# Nanobody variants against a DUF5611 domain-containing protein

The target is a DUF5611 domain-containing protein.

Target sequence: MQEYPVKRTHIKVLPENITAKITEHFGAAPVEKDGWFTISYGALESMQVKLGDAKKSIIIATVSKQGIEDEQVILDTNKRFRRYLDDVTGYSTKERVKKAKSVE

Starting nanobody sequence: EVQLVESGGGLVQPGGSLTLSCAASGFTFRDPDMAWYRQAPGKKRELVAYILIDGSPDYMKSVKGRFTISRDNAKNSVYLQMNSLRAEDTAVYYCAAIDEDDDKFYWGQGTLVTVSS

All structures and effects on binding described here are computed rather than measured.

## Y59L and E100K

The first candidate changes binder Y59 in CDR2, whose backbone hydrogen-bonds to that of target I68, and binder E100 in CDR3, which touches target R82, hydrogen-bonds to T93 and lies near the like-charged D86. It is predicted to bind far more weakly than the start, which remains the incumbent, or best design so far. No reliable pose emerges, so contacts cannot explain the loss.

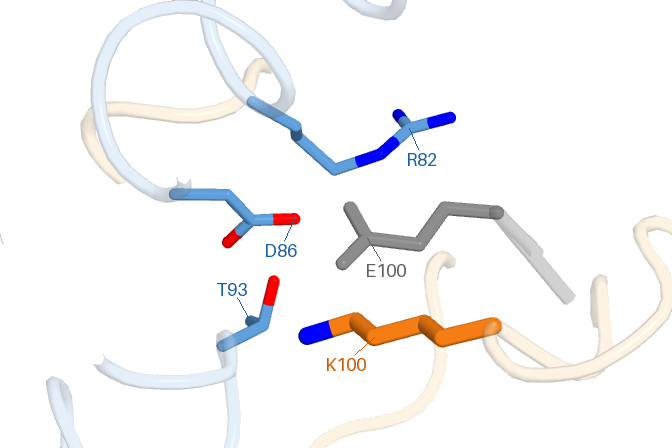
E100K is laid onto the earlier pose beside target R82, D86 and T93, with the old side chain gray, the new one orange and target residues blue. These views use one predicted model apiece and draw its polar contacts as dashes; some don't hold up in repeat predictions, and the text doesn't count them.

## D58N

Binder D58, in CDR2, rests against target I74 and hydrogen-bonds to N78. With asparagine here, the candidate is superior by the score and becomes the incumbent. Both contacts persist, although binder P57 loses a backbone hydrogen bond to target S64. A neutral amide may be easier than a carboxylate to bury beside isoleucine, at least in this background.

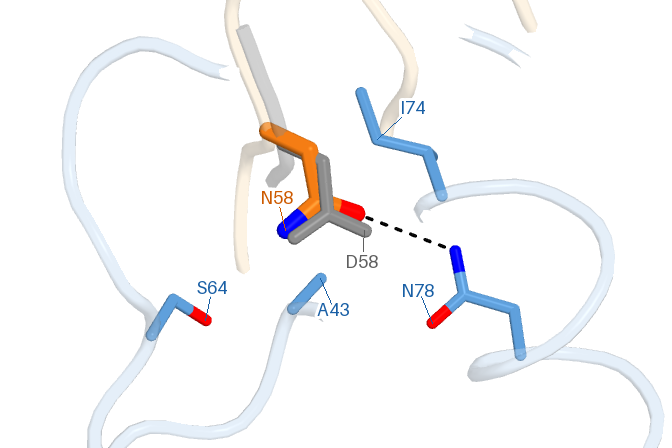
D58N is shown with target A43, S64, I74 and N78.

## P57T and Y59F

In CDR2, binder P57 now only grazes target S64, while binder Y59 pairs with the backbone of target I68. Together the mutations are expected to help, and both are carried forward.

Binder T57 and F59 each make a backbone hydrogen bond to target Q66, and F59 also lies against Q66 and pairs with the target backbone at G67 and I68. Elsewhere, binder S56 bonds to target T62 and binder D101 forms a salt bridge with target K94, while binder I53 leaves target V97. Replacing proline frees a backbone NH and may improve the pairing, but neither mutation is tested alone.

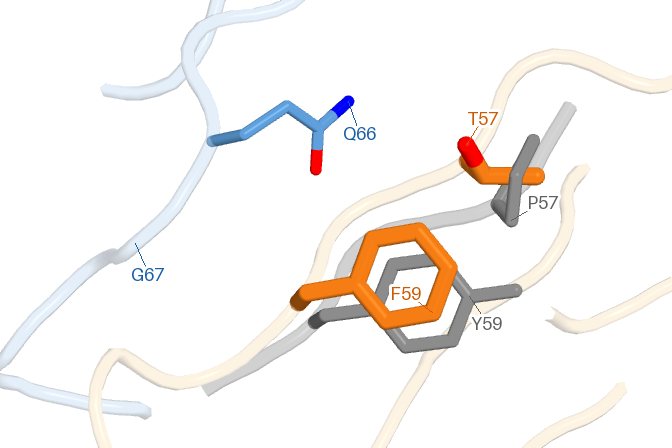
P57T and Y59F appear beside target Q66 and G67.

## D33Y and N58M

Binder D33, in CDR1, forms a salt bridge with target R82, and binder N58 contacts target I74 and N78. The double mutant is far inferior by the score and is set aside. It cannot be placed on the target with confidence. Losing the charge at 33, the polar amide at 58, or both could be responsible.

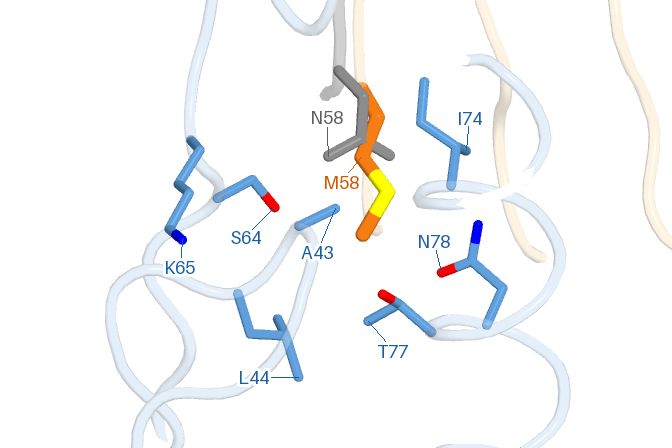
N58M is drawn among target residues including S64, I74, T77 and N78.

## Y50R and I53R

Within CDR2, binder Y50 lies across target I74, L75 and N78 and hydrogen-bonds to R82, whereas binder I53 has no consistent partner. The two arginines are expected to hurt greatly, so the incumbent stays. The model yields no dependable pose, but added positive charge near target R82 and a hydrophobic patch is plausibly unfavorable.

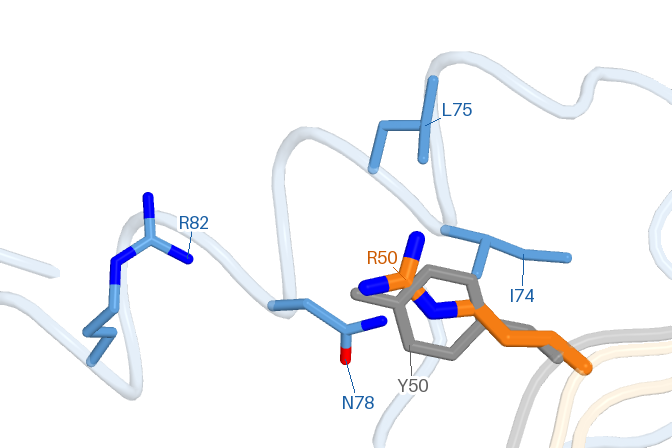
Y50R is shown with target I74, L75, N78 and R82.

## N58E

Glutamate replaces binder N58, the partner of target I74 and N78. This candidate is predicted to bind more weakly and is not retained. E58 keeps both contacts, and binder I53 regains target V97, so the cost may come from fitting a longer, charged side chain into the same space.

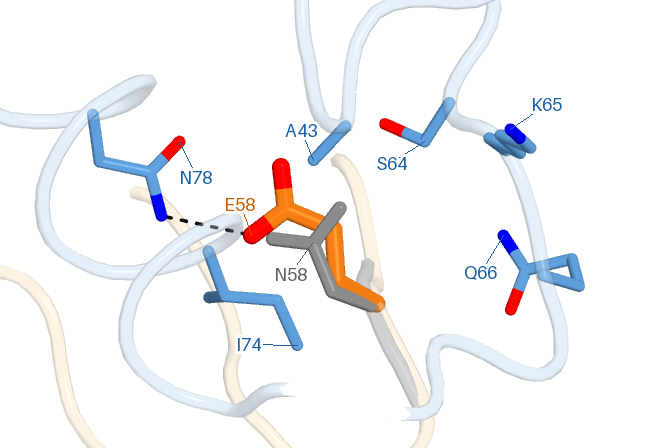
N58E appears with nearby target residues, including Q66, I74 and N78.

## F29Y

This mutation adds a hydroxyl to binder F29, a CDR1 residue that leans on target K94. By the score, the result is far inferior to the incumbent. Y29 scarcely reaches K94. The hydroxyl may disturb how the loop sits, although one weakened contact hardly explains so large a drop.

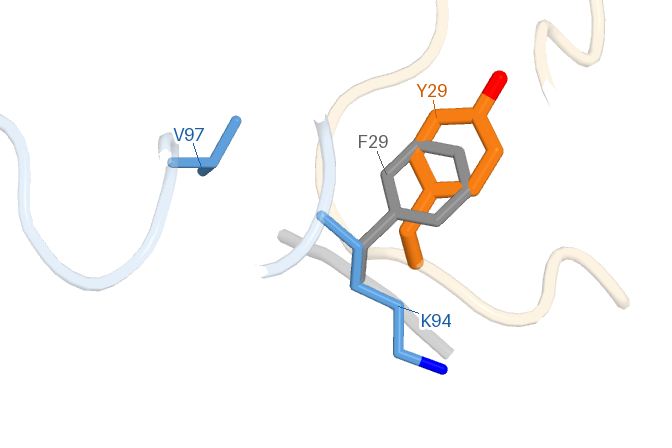
F29Y is shown beside target K94 and V97.

## R30D and Y50V

Binder R30, in CDR1, only brushes target V97 and K101, while binder Y50 engages target I74, L75, N78 and R82. The candidate is predicted to bind much more weakly and is dropped.

Binder V50 makes only glancing contact with target I74 and N78, as does binder D30 with target K94. Valine is probably too short to replace the ring, though the charge reversal may contribute.

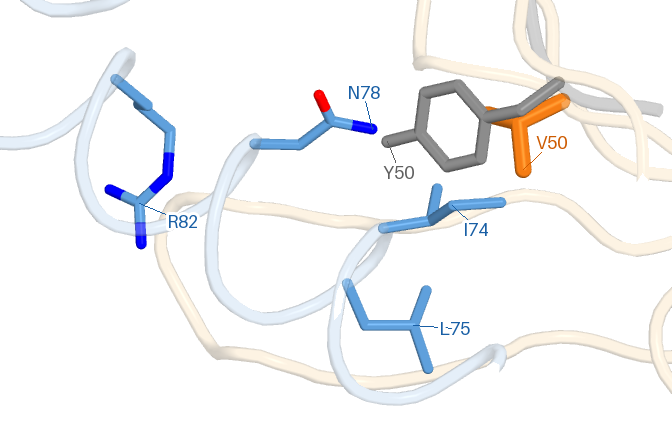
Y50V is drawn with target I74, L75, N78 and R82.

## F59Q and E100K

Binder F59 runs along target Q66 to I68. Binder E100 touches target R82, hydrogen-bonds to T93 and has a backbone hydrogen bond to R83. Changing both is expected to hurt severely, and the incumbent stands.

Binder Q59 preserves the backbone pairing and adds a hydrogen bond to target Q66. Binder K100 still touches target R82 and T93 but loses both hydrogen bonds. A lysine beside two arginines is the likelier cause, although it is never tested alone.

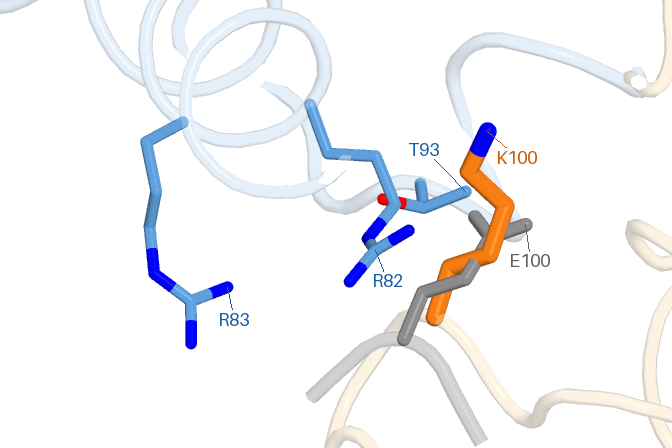
E100K appears with target R82, R83 and T93.

## F29K and T57E

Binder F29 rests on target K94, and binder T57 makes a backbone hydrogen bond to target Q66. Inferior by the score, this candidate is not kept.

E57 retains its bond, but binder K29 only skims target S92 and K94. Binder D101 loses its salt bridge to K94, while binder R30 gains one to target D86. Repulsion between the lysines may be involved.

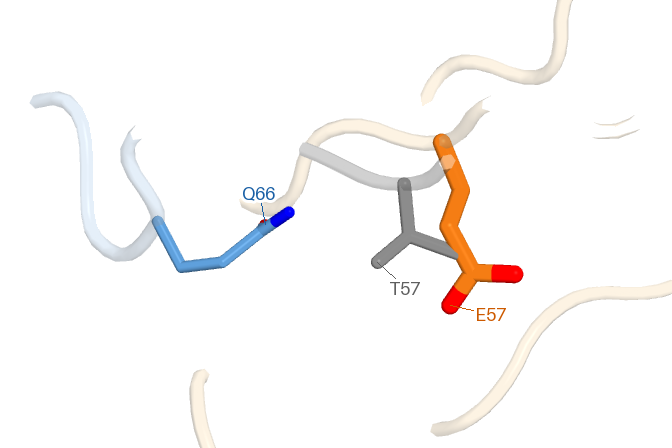
T57E is shown next to target Q66.

## D54E

Binder D54, in CDR2, touches target Q2. Lengthening it leaves predicted binding about the same, and the incumbent is retained. E54 has no steady partner, binder S56 loses its bond to target T62, and binder I53 regains target V97. These peripheral contacts appear to be minor or to offset one another.

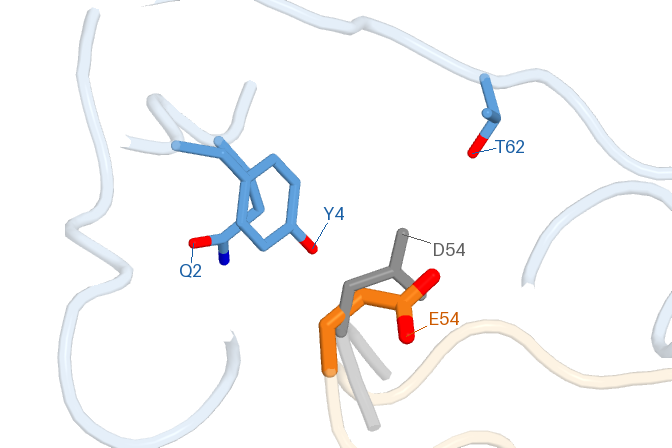
D54E is drawn with target Q2, Y4 and T62.

## Y50F

This candidate removes only the hydroxyl of binder Y50, which covers target I74, L75 and N78 and bonds to R82. It is predicted to bind far more weakly and is discarded. The ring contacts survive, but the bond to R82 disappears, as does the backbone bond between binder E100 and target R83. The hydroxyl may support the polar network around these arginines.

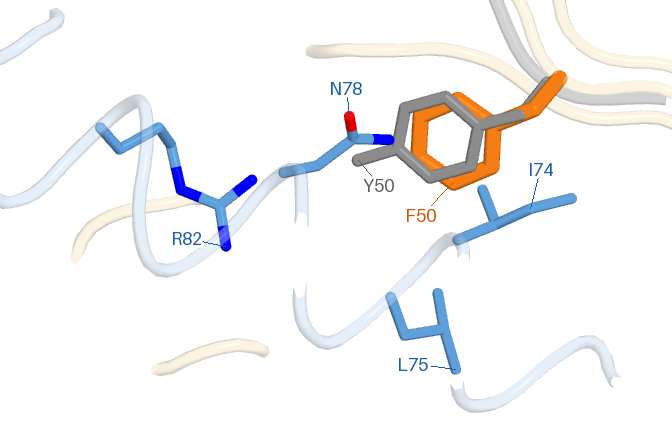
Y50F appears with target I74, L75, N78 and R82.

## P32Y and D102E

Neither binder P32 in CDR1 nor D102 in CDR3 contacts the target consistently. The pair is predicted to bind more tightly, making this candidate the incumbent.

The new residues also lack steady partners. Binder D31 gains contact with target K94 as binder D101 loses its packing there, and the hydrogen bonds from binder Y50 to target R82 and binder E100 to target R83 disappear. The contacts do not explain the gain, which may reflect loop conformation. Those two bonds are therefore unlikely to be the whole explanation for Y50F.

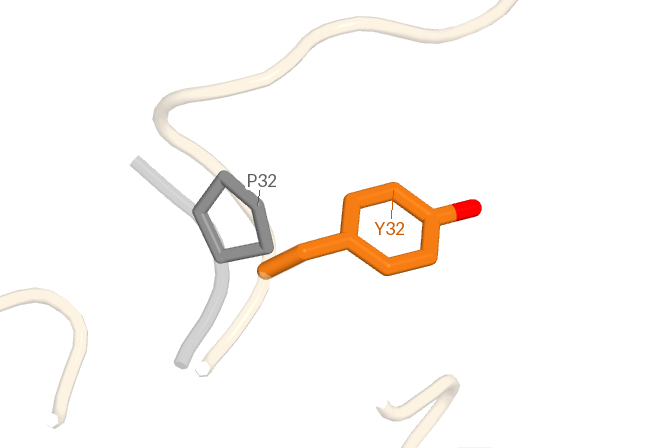
P32Y is shown with no target residue close enough to draw.

## Y50N and S56D

Binder Y50 still lies on target I74, L75 and N78, while binder S56, in CDR2, hardly meets target T62 and S64. These mutations are expected to hurt badly and are not adopted.

Binder D56 hydrogen-bonds to both T62 and S64, but binder N50 only grazes I74 and N78. Binder N58 also loses its hydrogen bond, and binder D103 its salt bridges. The new bonds apparently cannot make up for the missing ring.

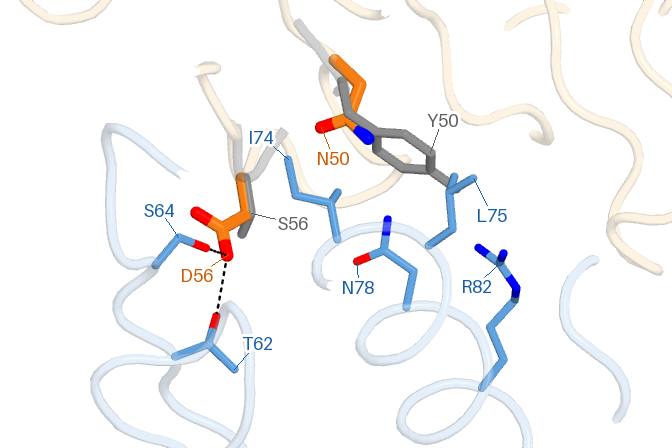
Y50N and S56D are drawn with target T62, S64, I74, L75, N78 and R82.

## D33L and L52F

Binder D33 pairs with target R82, and binder L52, in CDR2, sits against target N78 and F81. The score rates the candidate far inferior to the incumbent.

The pose shifts: L33 cannot form the salt bridge, binder F52 meets target L44, T62 and F81, and binder framework residue L47 loses target E71. Either the lost charge or the added bulk could drive this movement.

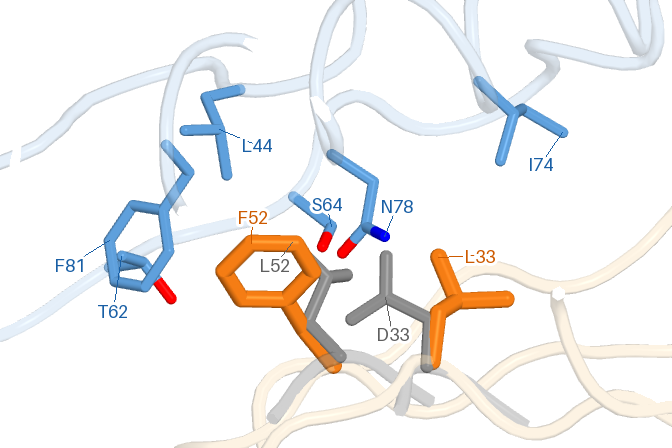
D33L and L52F appear near target L44, T62, I74, N78 and F81, with the old binder laid onto the new pose.

## R30P

In the incumbent, binder R30 rests against target V97. Proline is expected neither to help nor to hurt appreciably, so arginine stays. P30 barely reaches V97, suggesting that this contact contributes little.

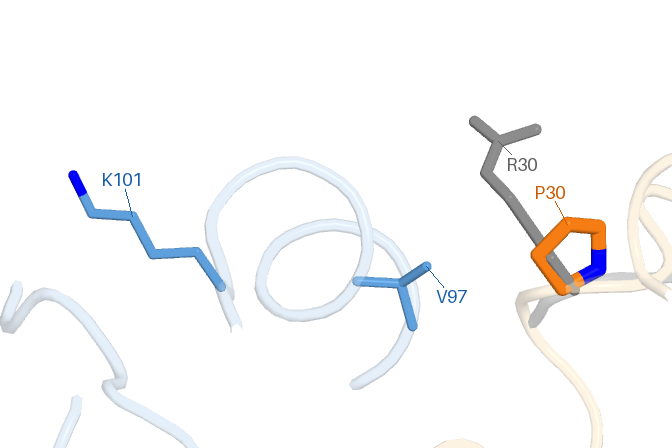
R30P is shown with target V97 and K101.

## N58D and D103E

Binder N58 contacts target I74 and N78, while binder D103, in CDR3, forms salt bridges with target K79 and R83. The candidate is about level by the score and does not displace the incumbent.

D58 keeps both contacts, E103 bridges only to R83, and binder Y50 regains its bond to target R82. Given the earlier advantage of asparagine, either the mutations offset each other or that preference depends on the background.

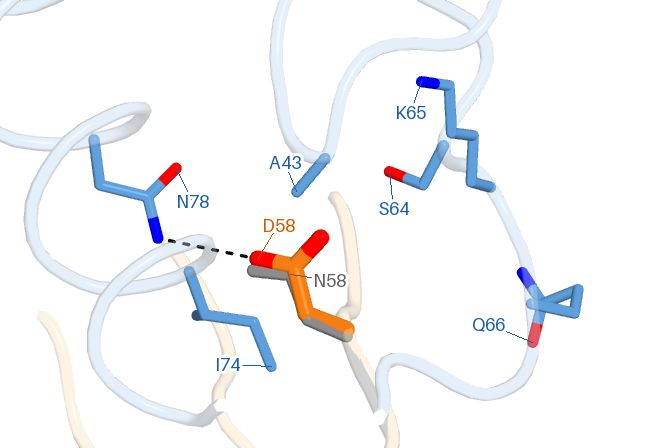
N58D is drawn among target residues including S64, I74 and N78.

## S56L and D103Y

Binder S56 lies at the fringe of target T62 and S64, and binder D103 bridges target K79 and R83. With both replaced, the nanobody is predicted to bind much more weakly, and the incumbent holds.

Binder L56 makes only faint contacts. Y103 touches K79 and hydrogen-bonds to R83 but forms no salt bridge. Lost charge pairing is a likely cause, though the leucine may share responsibility.

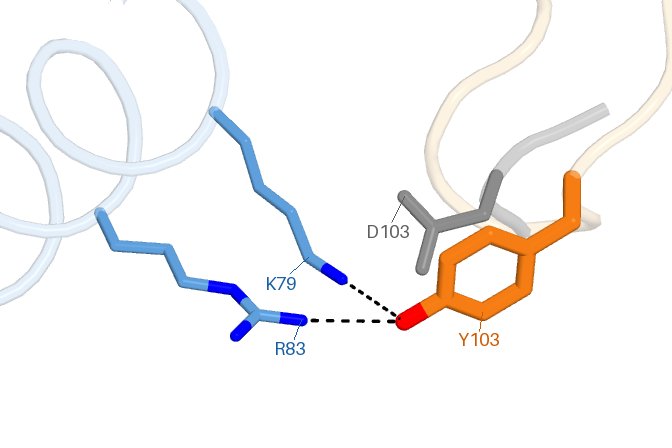
D103Y appears beside target K79 and R83.

## The design with P32Y, P57T, D58N, Y59F and D102E

The best design overall carries these five mutations. It is far superior to the start by the score, and its interface is predicted with confidence.

Final nanobody sequence: EVQLVESGGGLVQPGGSLTLSCAASGFTFRDYDMAWYRQAPGKKRELVAYILIDGSTNFMKSVKGRFTISRDNAKNSVYLQMNSLRAEDTAVYYCAAIDEDEDKFYWGQGTLVTVSS

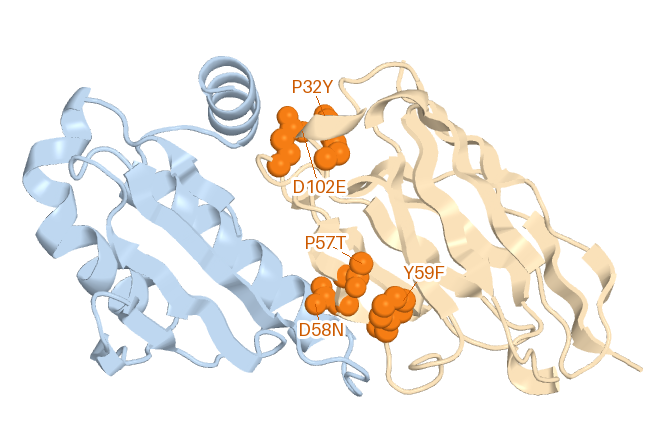
The final complex is shown with the target pale blue, the binder pale orange and side chains that differ from the start as orange spheres.

## What this target wants from a binder

The predictions favor a binder that covers the helical surface at target I74, L75 and N78. Binder position 50 needs tyrosine, since even phenylalanine is strongly disfavored. Binder L47, L52 and F105 add hydrophobic contacts, and position 58 suits a short hydrogen-bonding residue, with asparagine preferred to glutamate and, in one background, to aspartate.

Along the target loop from Q66 to E69, the modelled interface uses backbone hydrogen bonds from binder T57, F59 and K61, supported by the untested M60 and K64. Opposite target K79, R82 and R83, the predictions favor acidic side chains at binder positions 33, 100 and 103, although this evidence comes from paired mutations. They also favor keeping binder F29 and adopting Y32 with E102, while R30P and D54E are tolerated.

The changes expected to hurt, and so best avoided, are replacing binder Y50 or F29, lengthening residue 58, and removing or reversing the negative charges that face the target's basic patch.